Nanobody replacements against the methyltransferase RlmH

The target is the rRNA large subunit m3Psi methyltransferase RlmH from Acidobacteriaceae: MNRQAGRTPAYAILLDSRGKEYSSEEFAGQIGRLRDEGTQRLVLAVGPADGWSPEARQRADLLLSLGRMTLPHQLARVVLAEQVYRAFTILAGHPYHSGH

The starting nanobody, numbered sequentially rather than by an antibody scheme: QVQLQESGGGLVQAGGSLRLSCAASGRITDDYTMGWFRQAPGKEREFVATVNLQTGKIVYADFVKGRFTLSRDNAKNMVYLQMNSLKPEDTAVYYCGAQGFFGGLYNANYYDYWGQGTQVTVSS

Predicted structure:
Amino acid sequence: MNRQAGRTPAYAILLDSRGKEYSSEEFAGQIGRLRDEGTQRLVLAVGPADGWSPEARQRADLLLSLGRMTLPHQLARVVLAEQVYRAFTILAGHPYHSGH
Amino acid sequence: QVQLQESGGGLVQAGGSLRLSCAASGRITDDYTMGWFRQAPGKEREFVATVNLQTGKIVYADFVKGRFTLSRDNAKNMVYLQMNSLKPEDTAVYYCGAQGFFGGLYNANYYDYWGQGTQVTVSS
């Protein structure tokens, strides 16, 4: 049976302490692959303080970690937004990404 | 390194069923995606279904329309494709593939490892 997620174009990334860690270059590569496949929506979510439910994790396309340290939700959102922006600058060849 | 071996192909009449198996060996981790693709003569390799080993999420190609079900056995590193209500147009070599990146689910070029393929032939 096709789940609703298979019928929407959204790619869901959940921030999770047990998620996969990437360098900025690796993360840009993942976004580039999604773009090449025609992904039209990318959803990135910072989870509740108690973590994601098993059902939410199963619906995700990627569980992403920003590292082992604990970040408050608003700072995690800022870091995530900055890393998304940086990924697009890497894909475009913009000099914003110059090793930090 | 990951090695993949498909099995379960064969000849079946239209409306019939087959169950394909893919055994993964080597250093497969839970951040891999495994999937099934198929290739009919004269056509490009076509996405069928994938499972994200990190999350458990399964995605099917639109043509599947509920006829195929992907499942897995984590303890044995096995992925299965149950194919029901088979049609002659499902005739193809079915390949199991694996990739260590998330993204590019439908694009065979992003898959790093492939099995040898198993022939599925559906007669009318």

Every structure and binding effect described here is a computed prediction, not a measurement.

1. Thr55→Met, in CDR2, scores far below the starting design, our first reference. Thr55 hydrogen-bonds to the backbone of target Ala60 and rests against Ala60 and Leu63. The mutant has no reliable pose, perhaps because methionine is longer and lacks the hydroxyl.

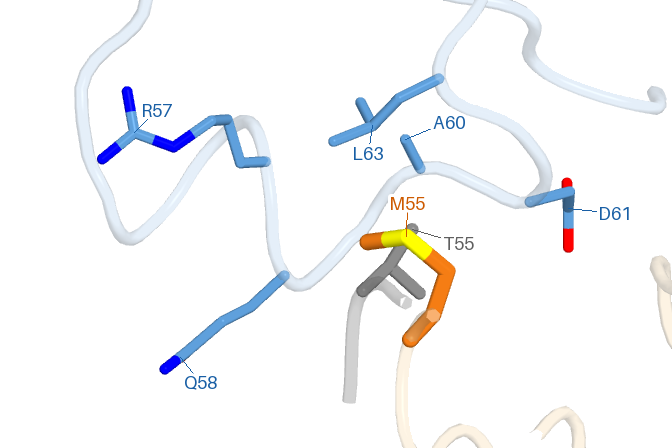
Thr55→Met near target Ala60, Asp61 and Leu63, with the old side chain gray, the new one orange and target residues blue. Each close-up shows one of several predicted models, with close polar atoms joined by dashes; the discussion ignores those that don't recur across predictions.

2. Asp31→Arg + Gln54→Glu + Gln99→Leu + Tyr110→Leu is expected to be a much weaker binder. In the reference, Asp31 pairs with target Lys20, Gln54 bonds to the Leu63 backbone, Gln99 grazes Arg33, and Tyr110 contacts Arg33 and Asp36. No dependable pose emerges. Arginine facing Lys20 could be repulsive, but the blame cannot be assigned to one replacement.

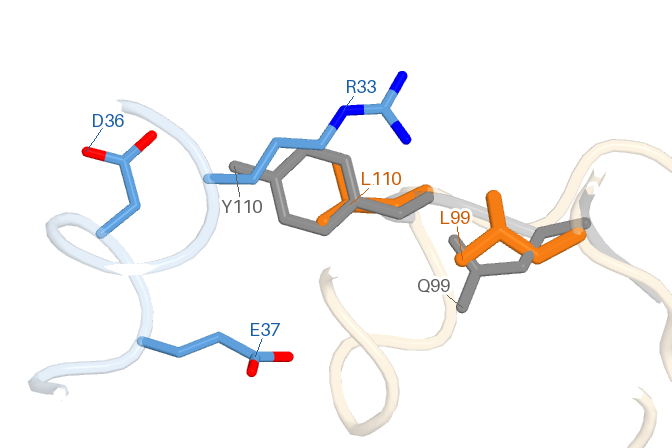
Tyr110→Leu and Gln99→Leu laid onto the reference pose near target Arg33, Asp36 and Glu37.

3. With Thr55→Tyr, predicted affinity falls sharply. The model cannot place this mutant convincingly either. An aromatic ring is probably too bulky for the spot threonine fills beside target Ala60 and Leu63, and its hydroxyl lies too far out to substitute.

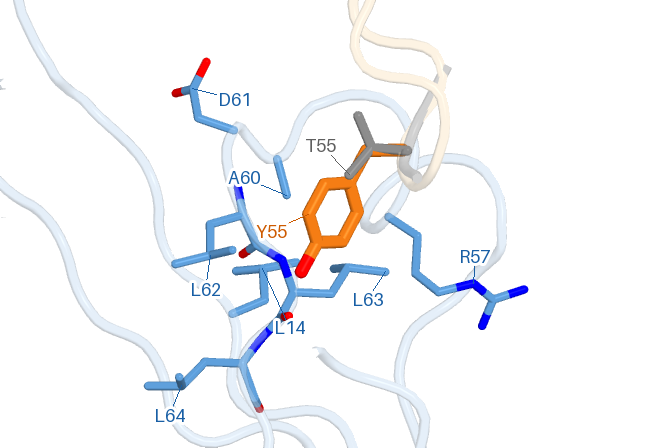
Thr55→Tyr laid onto the reference pose near target Ala60, Leu62 and Leu63.

4. Asn107→Gly, in CDR3, scores level with the reference, which stays. Glycine keeps the backbone hydrogen bond to target Glu37 but loses the side-chain packing. The pose shifts: Gly103 gains a backbone bond to target Gln30, while Phe101, Phe102 and Tyr110 lose contacts with target Gln30, Leu62 and Asp36, respectively. The asparagine side chain seems dispensable.

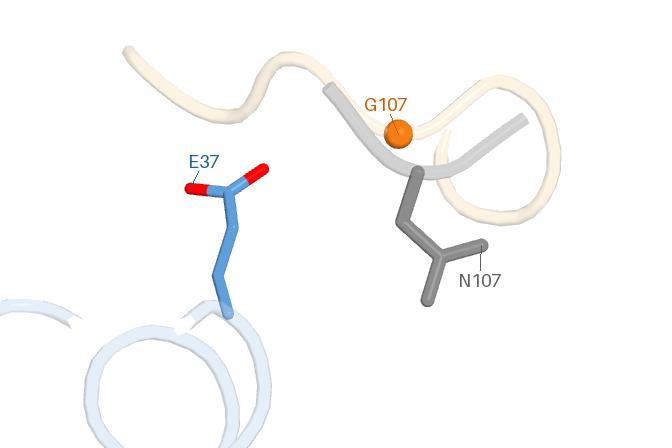
Asn107→Gly beside target Glu37.

5. Asp31→Glu + Thr55→Leu + Lys57→Ser + Gly104→Ser scores far below the reference. Glu31 preserves the charge facing target Lys20, and Gly104 only skimmed Glu37. However, Leu55 removes the hydroxyl near target Ala60, and Ser57 cannot make lysine's salt bridge to Asp61. Both are suspects, though the uncertain pose cannot settle it.

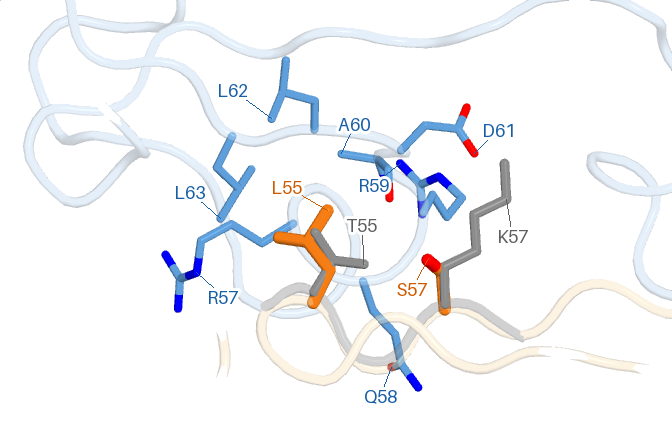
Thr55→Leu and Lys57→Ser laid onto the reference pose near target Ala60, Asp61 and Leu63.

6. Phe102→Asp brings a large drop in predicted affinity. This CDR3 ring lies against Leu62 on a target strand, and without it no credible pose is found. A carboxylate is probably a poor match for that nonpolar surface, especially with target Asp61 nearby.

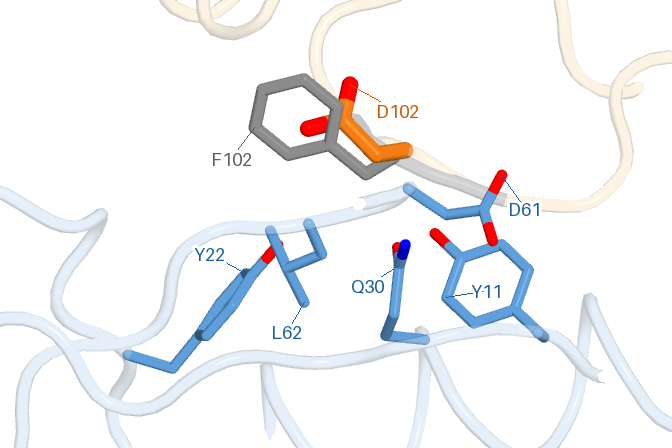
Phe102→Asp near target Tyr11, Asp61 and Leu62.

7. Asp31→Asn, in CDR1, is expected to be a much stronger binder and becomes the reference. Asparagine still leans on target Lys20 but gives up the salt bridge, and the Gly100 backbone now bonds to that lysine. Meanwhile, Thr55 loses its hydrogen bond to target Ala60, and Tyr106 and Asn107 lose theirs to Glu37. These contacts do not readily explain so large a gain.

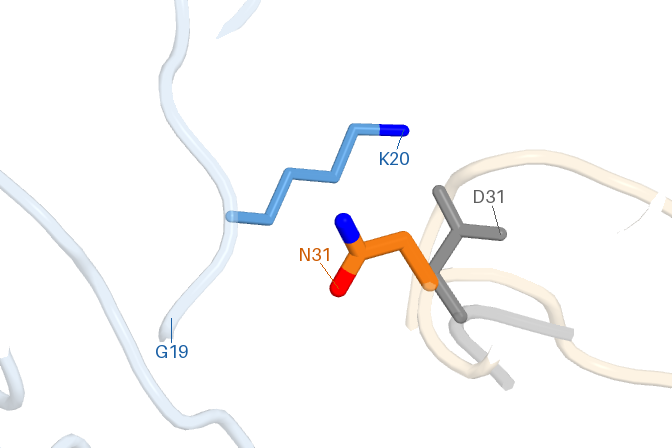
Asp31→Asn beside target Gly19 and Lys20.

8. For Gln54→Asp + Thr55→Ile + Phe101→Arg + Leu105→Gly, predicted affinity falls steeply and the pose is unresolved. In the reference, Gln54 holds target Leu63, Thr55 touches Gln58 and Ala60, and the Leu105 backbone bonds to Glu37. Phe101 spreads across target Tyr22, Glu26, Gln30 and Arg33. Swapping that ring for a positive charge beside Arg33 may be costly, but any of the replacements could contribute.

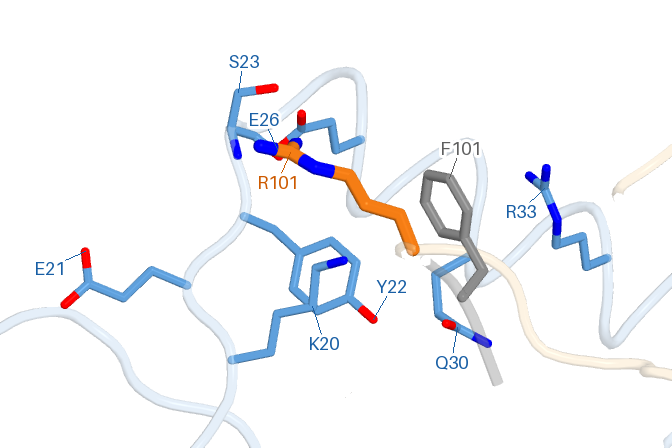
Phe101→Arg laid onto the reference pose near target Tyr22, Glu26, Gln30 and Arg33.

9. Asn31→Asp + Phe102→Leu + Gly104→Arg + Leu105→Ser scores above the reference, and all four are carried forward. Gly104 offered only a backbone bond to target Glu37. Arg104 instead forms a salt bridge with Asp61, packs against it and Pro9, and bonds to the Pro9 and Ala10 backbones. Arginine suits such a site because it can serve both an acid and backbone carbonyls.

Leu102 keeps the backbone bond to target Tyr11 but drops phenylalanine's contacts with Gln30 and Leu62. Ser105 packs against target Glu37 in place of a backbone bond. Asp31 restores the salt bridge to target Lys20 as Gly100 lets go, and Thr55 regains its bond to Ala60. Arg104 is a plausible source of the gain, but it is never tested alone.

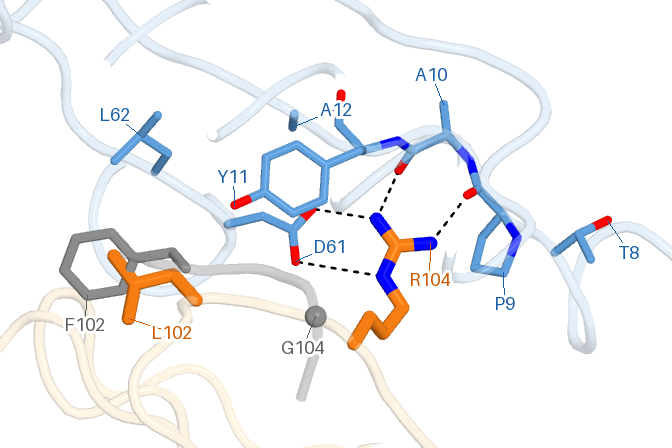
Phe102→Leu and Gly104→Arg near target Pro9, Ala10, Tyr11, Asp61 and Leu62.

10. Gly103→Phe is expected to be a far weaker binder. Glycine only brushes target Tyr11 and Glu37, whereas the ring presses onto Gln30, Arg33 and Leu34 of the helix. The pose moves, and although Leu102 reaches target Leu62, Phe101 loses Leu34 and Glu37, and Arg104 comes off Pro9. The new ring apparently displaces its neighbors.

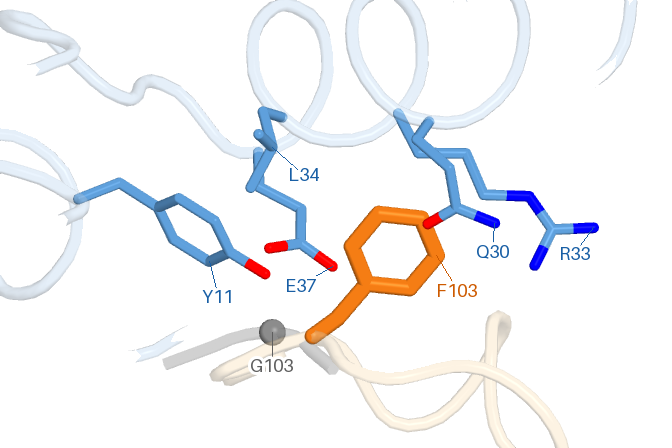
Gly103→Phe near target Gln30, Arg33 and Leu34.

11. Thr55→Ser leaves predicted affinity essentially unchanged, so threonine stays. Serine keeps the hydrogen bond to the target Ala60 backbone but loses the packing on Ala60 and Leu63, while Arg104 picks up target Tyr11. Set beside methionine and tyrosine, this suggests that a small, hydroxyl-bearing side chain matters more than threonine's methyl.

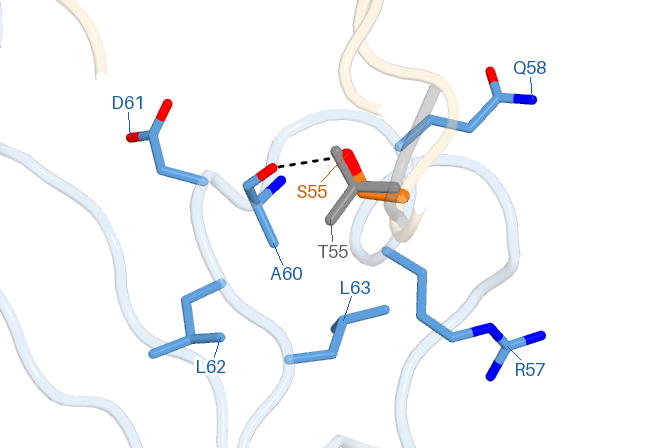
Thr55→Ser near target Ala60 and Leu63.

12. Lys57→His, in CDR2, scores well below the reference, by a large margin. The salt bridge to target Asp61 disappears, and histidine merely grazes Gln58. Being shorter and mostly neutral, it likely cannot stand in for lysine. Added packing of Asp31 on target Lys20 does not compensate.

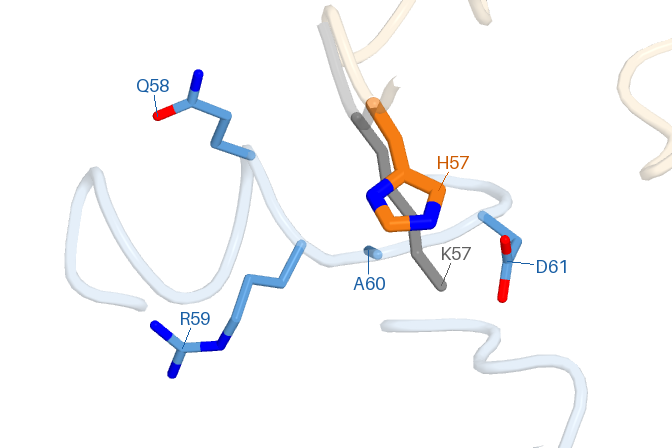
Lys57→His near target Gln58 and Asp61.

13. Predicted affinity also falls with Lys57→Gln, though less severely. Glutamine hydrogen-bonds to target Asp61 and the Arg59 backbone, and Asp31 again packs on target Lys20. The flexible amide seems to recover part of lysine's contribution, with the positive charge still preferred.

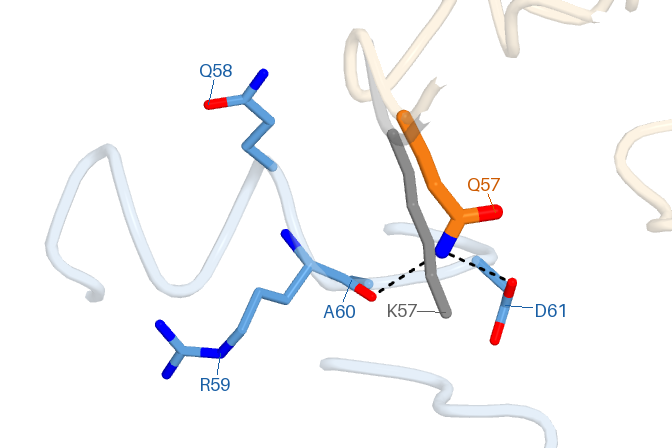
Lys57→Gln near target Arg59 and Asp61.

14. Ser105→Ala scores about the same as the reference and is not kept. Serine's packing on target Glu37 goes, and alanine makes no lasting contact. Arg104 gains a backbone bond to Glu37 while losing its packing on target Pro9. The serine hydroxyl appears to contribute little.

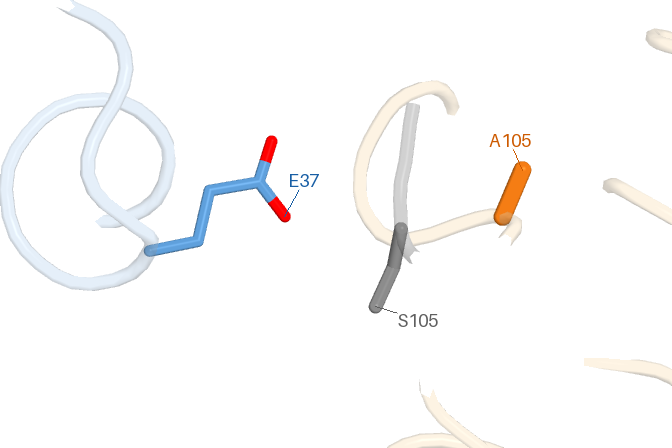
Ser105→Ala beside target Glu37.

15. With Gly103→Pro, the nanobody is expected to bind much more weakly. Proline reaches target Leu62, but the pose shifts. Leu102 loses its backbone bond to target Tyr11 and moves onto Arg33 and Leu34, Phe101 loses Leu34 and Glu37, and Asp31 adds packing on Lys20. Since phenylalanine also disrupts this loop, it probably needs glycine's small size or backbone freedom.

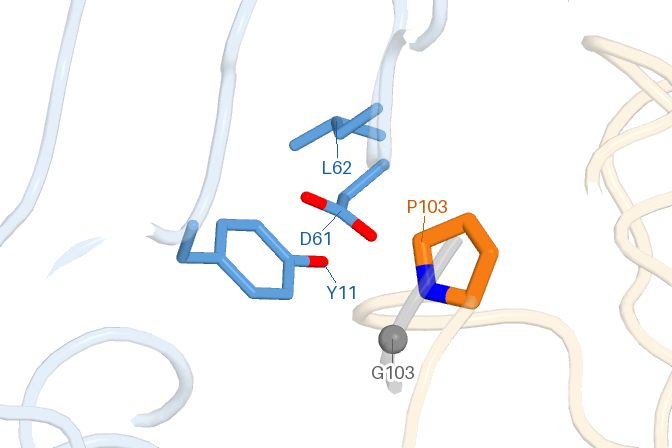
Gly103→Pro near target Tyr11, Asp61 and Leu62, with the reference laid onto the new pose.

16. Predicted affinity rises with Gln99→Arg, which becomes the reference. Glutamine, in CDR3, hardly reaches target Arg33 and Glu37. Arginine forms a salt bridge with Glu37, and Arg104 adds packing on target Tyr11. The new charge pair apparently outweighs the cost of sitting near the like-charged Arg33.

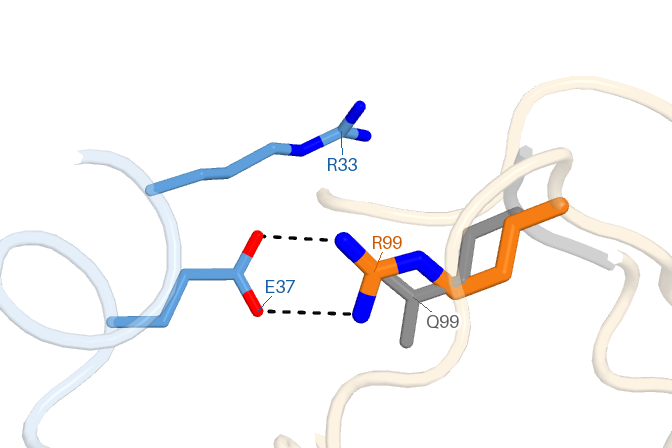
Gln99→Arg near target Arg33 and Glu37.

17. Gly100→Pro makes no real difference to predicted affinity, and glycine stays. Either residue has only glancing contact with target Arg33. Unlike position 103, this part of CDR3 seems to accept a constrained backbone.

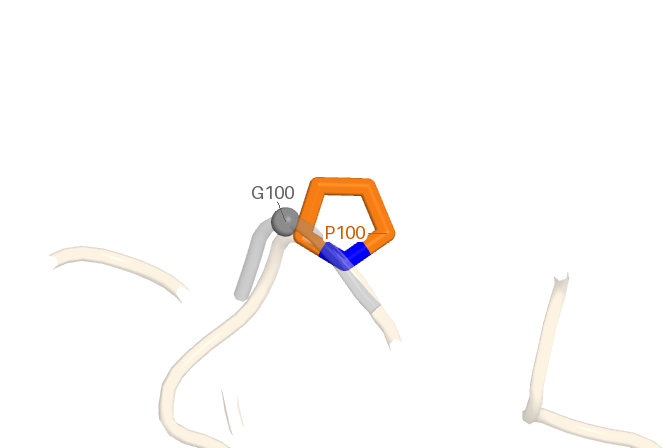
Gly100→Pro, with no target residue close enough to be drawn.

The best design overall is mutant 16, which has a confidently modelled interface and is expected to be a much stronger binder than the start. It carries Gln99→Arg + Phe102→Leu + Gly104→Arg + Leu105→Ser, with position 31 back at aspartate: QVQLQESGGGLVQAGGSLRLSCAASGRITDDYTMGWFRQAPGKEREFVATVNLQTGKIVYADFVKGRFTLSRDNAKNMVYLQMNSLKPEDTAVYYCGARGFLGRSYNANYYDYWGQGTQVTVSS

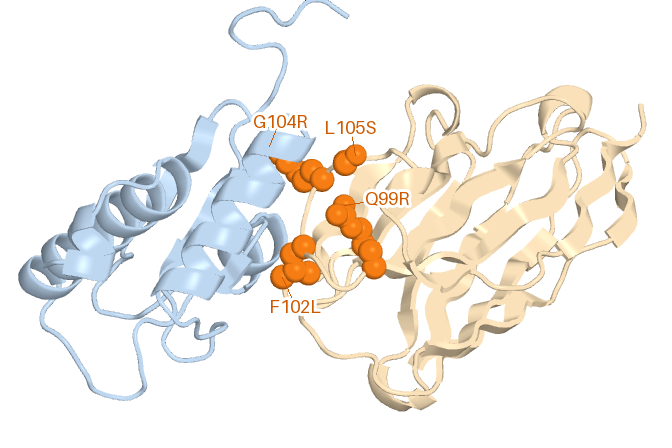
The final complex, with the target pale blue, the nanobody pale orange and side chains that differ from the start as orange spheres.

The predictions favor long, positive side chains facing the target's acids: Lys57 and Arg104 at Asp61, and Arg99 at Glu37. Single replacements support Lys57 and Arg99, while the case for Arg104 rests on a combined mutant. In CDR2, they favor a small hydroxyl residue at 55 beside target Ala60, with Asn52 and Gln54 bonding to the backbone of Asp61 and Leu63.

In CDR3, the preferred design lays Phe101 along the target helix from Gln30 to Glu37, keeps a nonpolar residue at 102 with its backbone bonded to Tyr11, and has glycine at 103. Position 31 faces target Lys20 and can be asparagine or aspartate, depending on context. Positions 100, 105 and 107 tolerate the single replacements tried.

The predictions argue against bulk at 55, losing the charge at 57, an acid at 102, and a large or rigid residue at 103, even when it makes new contacts.